Student: The target is a SET domain-containing protein: MYRPLPDGLTIKESNVQGLGLFATKDFDADIVLGIVHIQNKNFPHGYIRTALGAFYNHSEDPNCVNVKGFWHQLPVCYLKTIRTIKAGEELTAKYTLYKDFKE

The starting nanobody, numbered sequentially, is: QWQLVESGGGLVQAGGSLRLSCTASGFTFSDYDMGWYRQTAGNEREWVALINTPGGPYYADSVKGRFTISRDNAKNTVYLQMNSLKPEDTAVYYCTAFRYDEPRWRYTTYWGQGTPVTVSS

The predicted pose of the binder on its target:
Amino acid sequence: MYRPLPDGLTIKESNVQGLGLFATKDFDADIVLGIVHIQNKNFPHGYIRTALGAFYNHSEDPNCVNVKGFWHQLPVCYLKTIRTIKAGEELTAKYTLYKDFKE
Amino acid sequence: QWQLVESGGGLVQAGGSLRLSCTASGFTFSDYDMGWYRQTAGNEREWVALINTPGGPYYADSVKGRFTISRDNAKNTVYLQMNSLKPEDTAVYYCTAFRYDEPRWRYTTYWGQGTPVTVSS
């Protein structure tokens, strides 16, 4: 069965804006949460956004980071924790790491 | 202990070329994807080029057609050939080695110390 979000993550109303991505369990630092973008020139904006990629909010003091990499042969962007996350925390990343996919 | 050592940076005129090299030790090079990032003062590191273990390259749009990434697994070395250089390519260039350890859900990343590149007008 396909899951739109990885285990331990959920969508809730954000105290910051709109809906947000939240932990339902603890995560250590440096854990890959999943793929947020799959790079593909044949799609609008040059990428396919995953369900995970659609729900996290931007923060200037984030607890996650986006990292460019590969999943097998596919160039992708992962969402990765940069510190310990406790259950109930909102997961955020800084969007400035996406500058290169705009042009 | 692992090590990534960049070389080949320097000062070059606009329109010129440089070739960066990064030699790895202390890990199985052929198991790691490799890449180059760059950083200007006051900004975060930005992606330049990646190359997976079989040698498939992937480039940022700002460098596509001008830069070429390649790897030589026998020499544990990744290269960045930079042609048609522009002043906006001025940055410190960092070599990176990375591997997604799917069973552990961890993304191992190693970084070099960086090699500065200055492109004058």

Tutor: All structures and binding changes here are computed predictions, not laboratory measurements.

Student: The first trial changes binder Asn52 to Met and Tyr107 to Arg. Asn52, in CDR2, touches target Phe70; Tyr107, in CDR3, touches target Val67 and Tyr78 and hydrogen-bonds to the Lys68 backbone. Is predicted binding tighter or looser?

Tutor: Looser, so the start remains the parent sequence. No reliable pose emerges, but a charge may suit the Val67 and Tyr78 surface poorly.

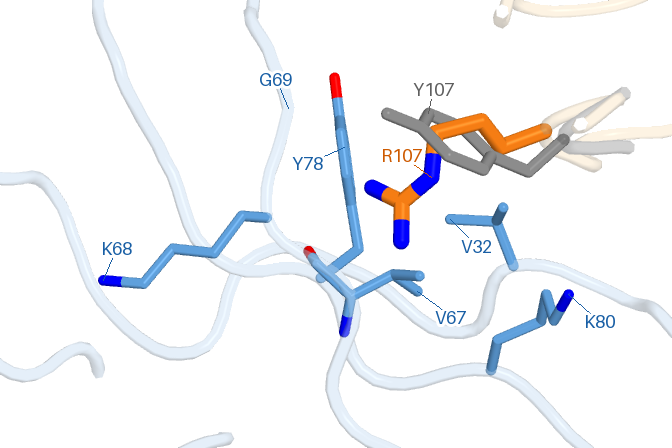
Tyr107 to Arg overlaid on the parent pose, old side chain gray and new orange, with target Val67, Lys68 and Tyr78 in blue. Throughout, dashed lines are the polar contacts of just the one model drawn; some don't hold up in repeat predictions, and the text doesn't count them.

Student: Suppose the parent acquires Pro54 to Leu and Trp105 to Arg. Pro54 has no steady contact, while Trp105 pairs backbones with target Val32. Which way would binding move?

Tutor: Upward, the model suggests, and both are kept. Leu54 meets target Gln73, whose backbone now bonds to binder Asn52. Arg105 retains the pairing and touches target Ile31, despite the nearby positive Lys25. Either substitution could be responsible.

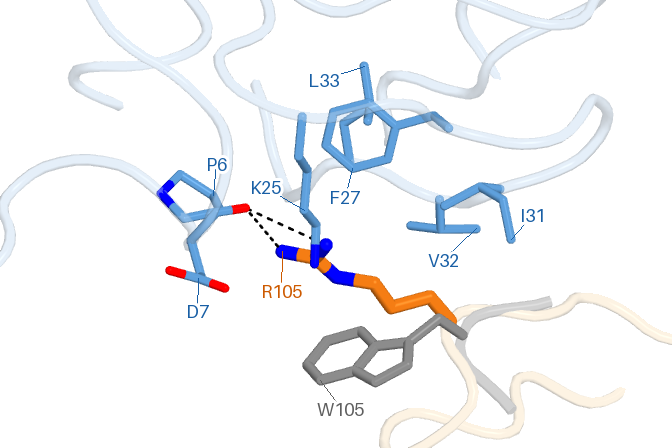
Trp105 to Arg, with target Lys25, Ile31 and Val32.

Student: Evaluate Thr53 to Tyr, Leu54 to Tyr and Tyr107 to Phe. Thr53 grazes target Gln73, Leu54 rests against it, and Tyr107 now touches target Val32 and Tyr78. Better, worse or equivalent?

Tutor: A better predicted binder, and the new parent sequence. Tyr53 has no steady partner, Tyr54 stays against Gln73, and Phe107 adds target Val67. Binder Tyr58 gains target Lys68, while Asn52 loses its hydrogen bond. Fuller hydrophobic packing may contribute.

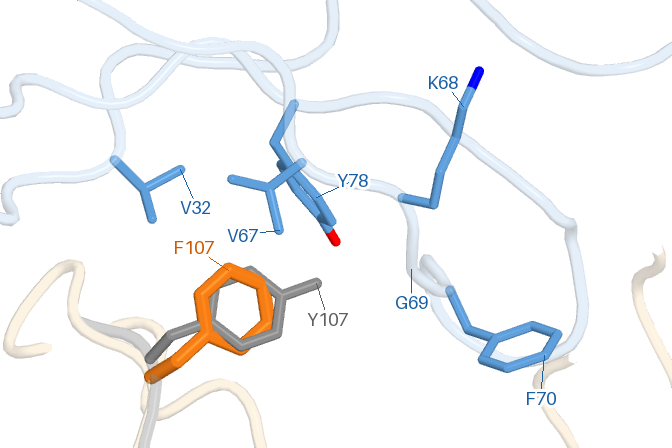
Tyr107 to Phe, with target Val32, Val67 and Tyr78.

Student: Do Asn52 to Ala and Arg105 to Tyr improve or spoil binding? Asn52 touches target Phe70; Arg105 touches target Ile31 and bonds to Val32 through both backbone and side chain.

Tutor: They are predicted to spoil it badly. Ala52 still touches Phe70, but Tyr105 keeps only the backbone pairing, and the pose shifts. The original side chains may help hold the binder in register.

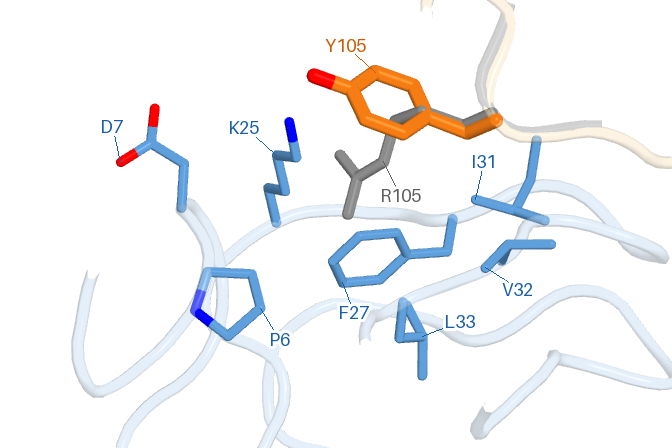
Arg105 to Tyr, with target Lys25, Ile31 and Val32.

Student: Are Asp33 to Asn and Arg106 to Glu tolerated? Asp33, in CDR1, touches target Phe70. Arg106 forms a salt bridge with target Asp28, bonds to the Ala29 backbone and contacts Ile31.

Tutor: No, predicted affinity falls sharply. Asn33 keeps its contact, but Glu106 only brushes target Asp30 and Ile31, and binder Arg105 loses Ile31. Putting a negative charge beside an acidic loop is the likely problem.

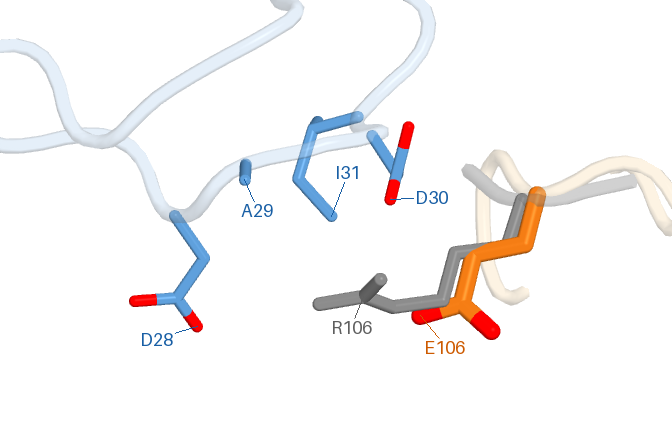
Arg106 to Glu, with target Asp28, Ala29, Asp30 and Ile31.

Student: Next come Phe98 to Val and Phe107 to Ile. Phe98 lies against target Gly69 and Phe70, and Phe107 against target Val32, Val67 and Tyr78. Tighter or looser?

Tutor: Looser, by prediction. Ile107 keeps those partners, but Val98 loses its own and merely grazes target Lys68. Valine may be too short to replace the ring, and new contacts elsewhere apparently fail to compensate.

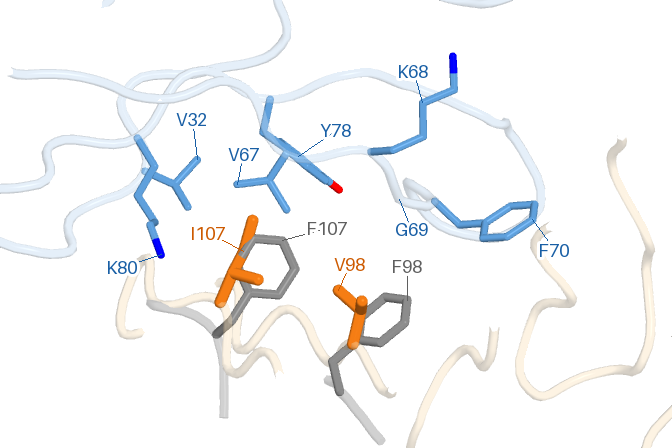
Phe107 to Ile and Phe98 to Val, with target Val32, Val67, Gly69, Phe70 and Tyr78.

Student: Suppose the parent acquires Tyr58 to Pro and Phe107 to Tyr. Tyr58 spans target Gln39, Lys68, Phe70 and Pro75, while Phe107 covers its hydrophobic patch. Where would binding go?

Tutor: Far downward, in the model, with no dependable pose. Tyr107 appears in earlier parents, so suspicion falls mainly on proline, which removes a broad ring and constrains the backbone.

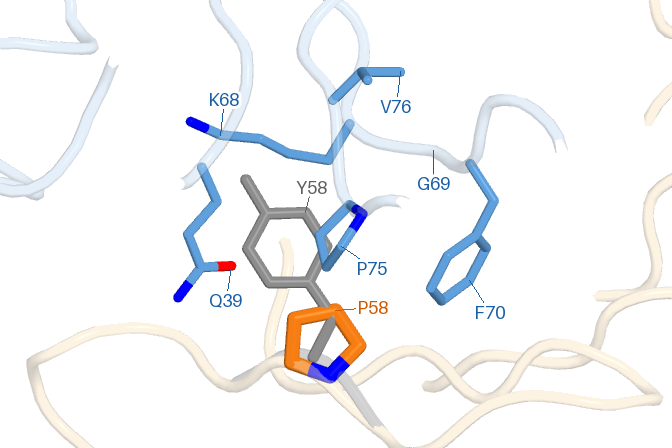
Tyr58 to Pro overlaid on the parent pose, with target Gln39, Lys68, Phe70 and Pro75.

Student: Evaluate Tyr54 to Gly with Tyr58 to Trp. Tyr54 rests on target Gln73, and Tyr58 has the contacts just described. Better, worse or equivalent?

Tutor: Better, as predicted, and this becomes the parent sequence. Trp58 trades target Phe70 for Val76 and keeps the rest. Gly54 hardly reaches Gln73, but binder Asn52 now contacts that residue and bonds to its backbone. The larger ring, a roomier loop, or both could help.

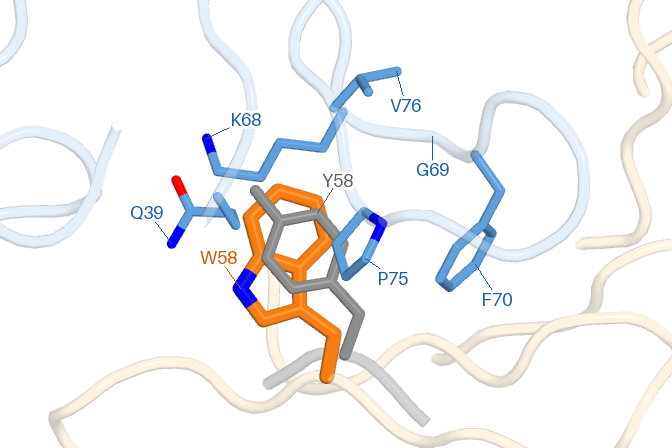
Tyr58 to Trp, with target Gln39, Lys68, Pro75 and Val76.

Student: Do Asp33 to Ser and Phe107 to Leu improve or spoil binding? Asp33 touches target Phe70, and Phe107 still covers target Val32, Val67 and Tyr78.

Tutor: Neither, the prediction suggests, so the parent stays. Ser33 keeps Phe70, while Leu107 retains only Val67. New hydrogen bonds from binder Arg105 and Arg106 to the target backbone may offset the lost packing.

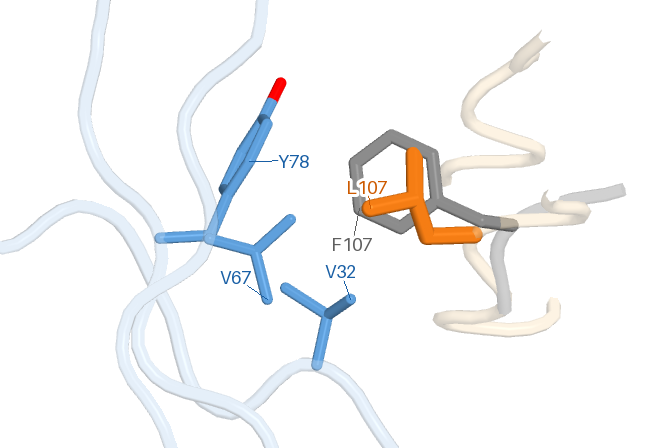
Phe107 to Leu, with target Val32, Val67 and Tyr78.

Student: Are Leu50 to Asp and Gly54 to Tyr tolerated? Leu50 sits against target Lys68 and Phe70, and Gly54 skims target Gln73.

Tutor: No, much of the predicted affinity is lost. Asp50 keeps Phe70 but loses Lys68, despite their opposite charges. Tyr54 contacts Gln73, as in an earlier parent, so the cost of burying a carboxylate at 50 seems the likelier cause.

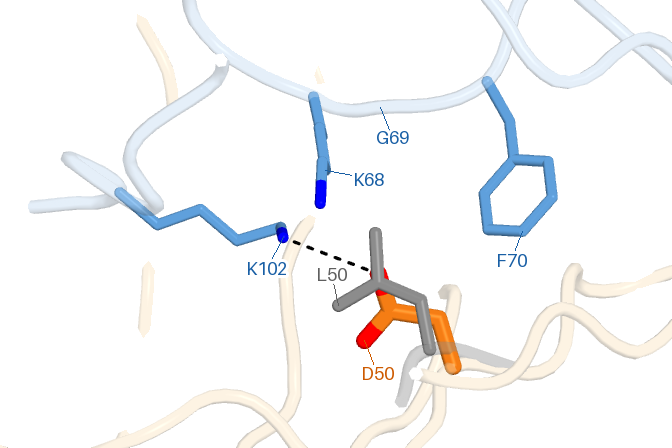
Leu50 to Asp, with target Lys68, Gly69 and Phe70.

Student: Take Leu50 to Gln, Ile51 to Tyr and Asn52 to Leu. All three originals touch target Phe70, Ile51 only faintly; Leu50 also meets target Lys68, and Asn52 target Gln73. Tighter or looser?

Tutor: Far looser in the model, which cannot place the binder reliably. The fit around Phe70 may be disrupted, but no single substitution can be blamed.

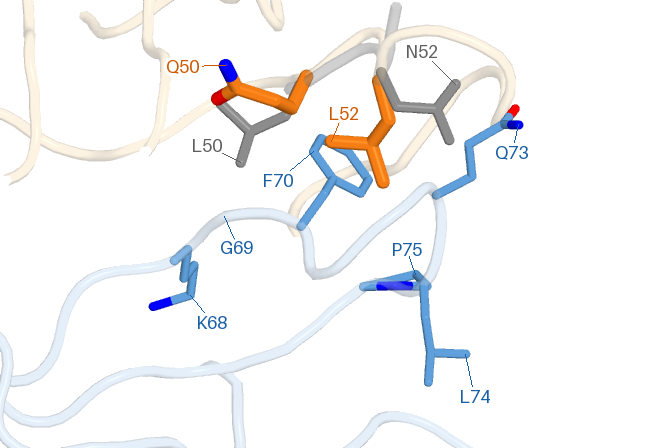
Asn52 to Leu and Leu50 to Gln overlaid on the parent pose, with target Lys68, Phe70 and Gln73.

Student: Imagine Asp33 to Trp, Asn52 to Tyr and Phe107 to Val. The first two positions border target Phe70, and the third covers the hydrophobic patch. Which way would binding move?

Tutor: Steeply downward, by prediction, without a trustworthy pose. Two large rings could crowd Phe70, while valine may underfill the patch.

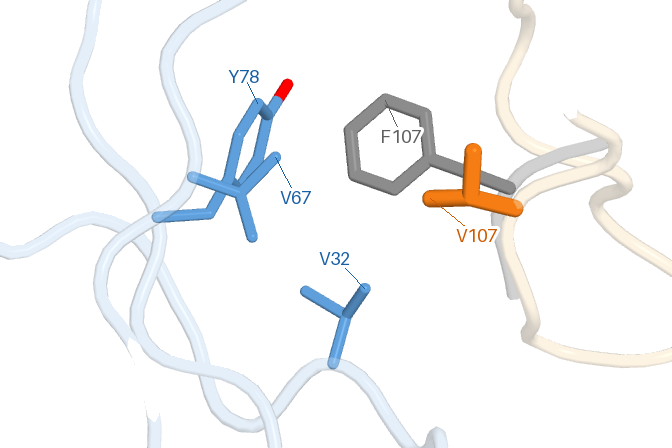
Phe107 to Val overlaid on the parent pose, with target Val32, Val67 and Tyr78.

Student: Evaluate Gly54 to Asp and Tyr100 to Pro. Gly54 grazes target Gln73, and Tyr100 lies against target Val32 and Tyr78. Better, worse or equivalent?

Tutor: A far worse predicted binder, with no reliable contacts to inspect. Proline removes an aromatic surface and may distort CDR3, though Asp54 could also contribute.

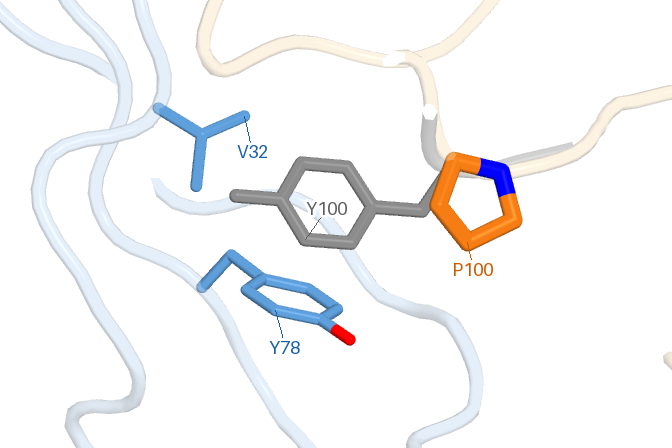
Tyr100 to Pro overlaid on the parent pose, with target Val32 and Tyr78.

Student: Do Asp33 to Asn, beside target Phe70, and Phe107 to Leu, on the hydrophobic patch, improve or spoil binding?

Tutor: They seem to do neither in the model, and the parent stays. Both keep their partners, and binder Tyr100 and Glu102 gain contacts with target Trp71. Tolerance of Asn33 here points to Glu106 as the trouble in their shared trial.

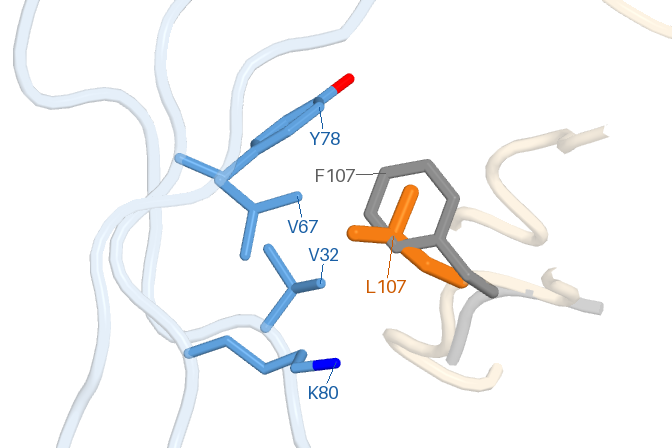
Phe107 to Leu, with target Val32, Val67, Tyr78 and Lys80.

Student: Are Arg105 to Leu and Phe107 to Asp tolerated? Arg105 touches target Ile31 and bonds to the Val32 backbone, while Phe107 covers the adjoining patch.

Tutor: No, computed affinity drops greatly, and the pose is uncertain. Leucine's side chain cannot hydrogen-bond, and aspartate brings charge to a nonpolar surface; either could hurt.

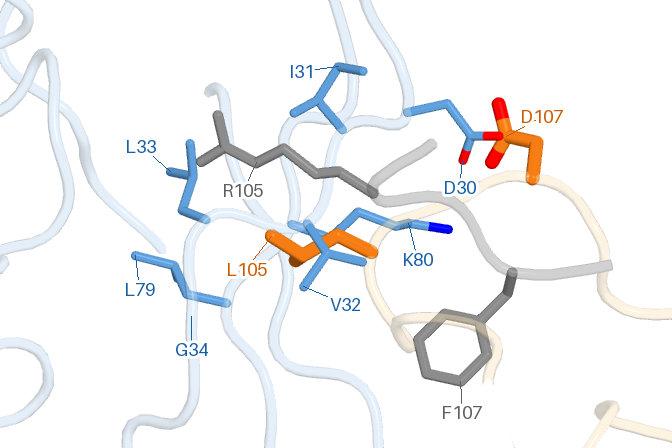
Arg105 to Leu and Phe107 to Asp overlaid on the parent pose, with target Ile31, Val32 and Lys80.

Student: Consider Tyr53 to Ser and Arg105 to Gly. Tyr53 now rests on target Gln73, and Arg105 holds target Ile31 and Val32. Tighter or looser?

Tutor: Much looser, as modelled. Neither replacement makes steady contact, and the pose shifts, parting binder Tyr100 from target Tyr78 and binder Phe107 from target Val67. Glycine may leave CDR3 too flexible, though its effect is not isolated.

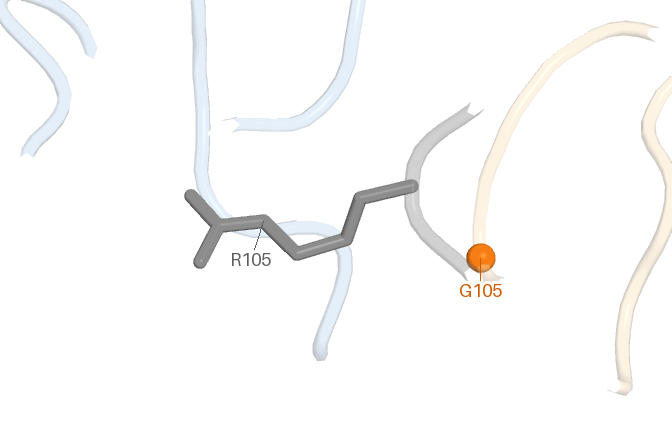
Arg105 to Gly, with the parent overlaid on the new pose and no target residue near enough to draw.

Student: Suppose the parent acquires Asn52 to Ser and Phe107 to Arg. Asn52 engages target Phe70 and Gln73, and Phe107 target Val32, Val67 and Tyr78. Where would binding go?

Tutor: Sharply downward, the model expects, with no convincing pose. This fits the patch disfavoring charge, although every charged replacement at 107 comes with another substitution.

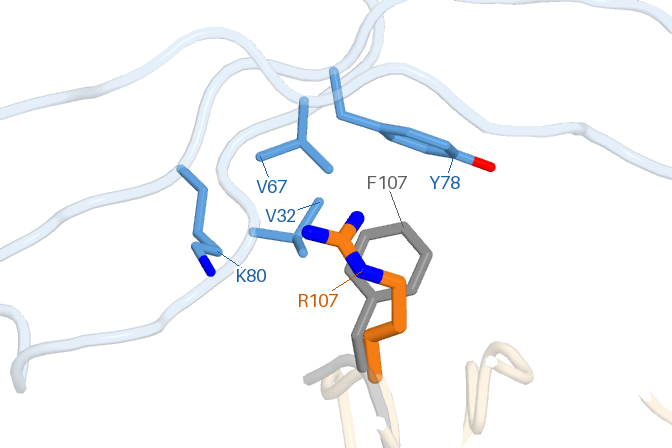
Phe107 to Arg overlaid on the parent pose, with target Val32, Val67 and Tyr78.

Student: Which design ranks highest overall?

Tutor: The parent sequence from the eighth trial: QWQLVESGGGLVQAGGSLRLSCTASGFTFSDYDMGWYRQTAGNEREWVALINYGGGPWYADSVKGRFTISRDNAKNTVYLQMNSLKPEDTAVYYCTAFRYDEPRRRFTTYWGQGTPVTVSS

It carries Thr53 to Tyr, Pro54 to Gly, Tyr58 to Trp, Trp105 to Arg and Tyr107 to Phe. Its predicted binding is far better than the start's, with moderate confidence in the interface.

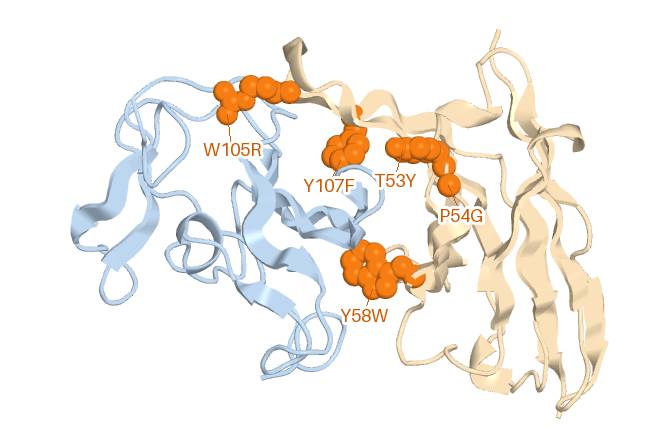
The final complex, target pale blue and binder pale orange, with side chains that differ from the start as orange spheres.

Student: What does this target want from a binder?

Tutor: In CDR3, the predictions favor Arg105 along the target's Val32 backbone and Arg106 facing its Asp28 and Asp30. They favor Tyr100 and a sizeable hydrophobic residue at 107, Phe or Leu, over the target's Val32, Val67 and Tyr78 patch.

Around target Lys68, Phe70 and Gln73, they favor aromatic Phe98, nonpolar Leu50, compact, hydrogen-bonding Asn52, and broad Trp58 paired with Gly54. Binder position 33 accepts small polar residues.

They disfavor charge at 107, acids at 50 or 106, proline at 58 or 100, and bulky residues at 52. Because the substitutions come in combinations, each preference remains an inference.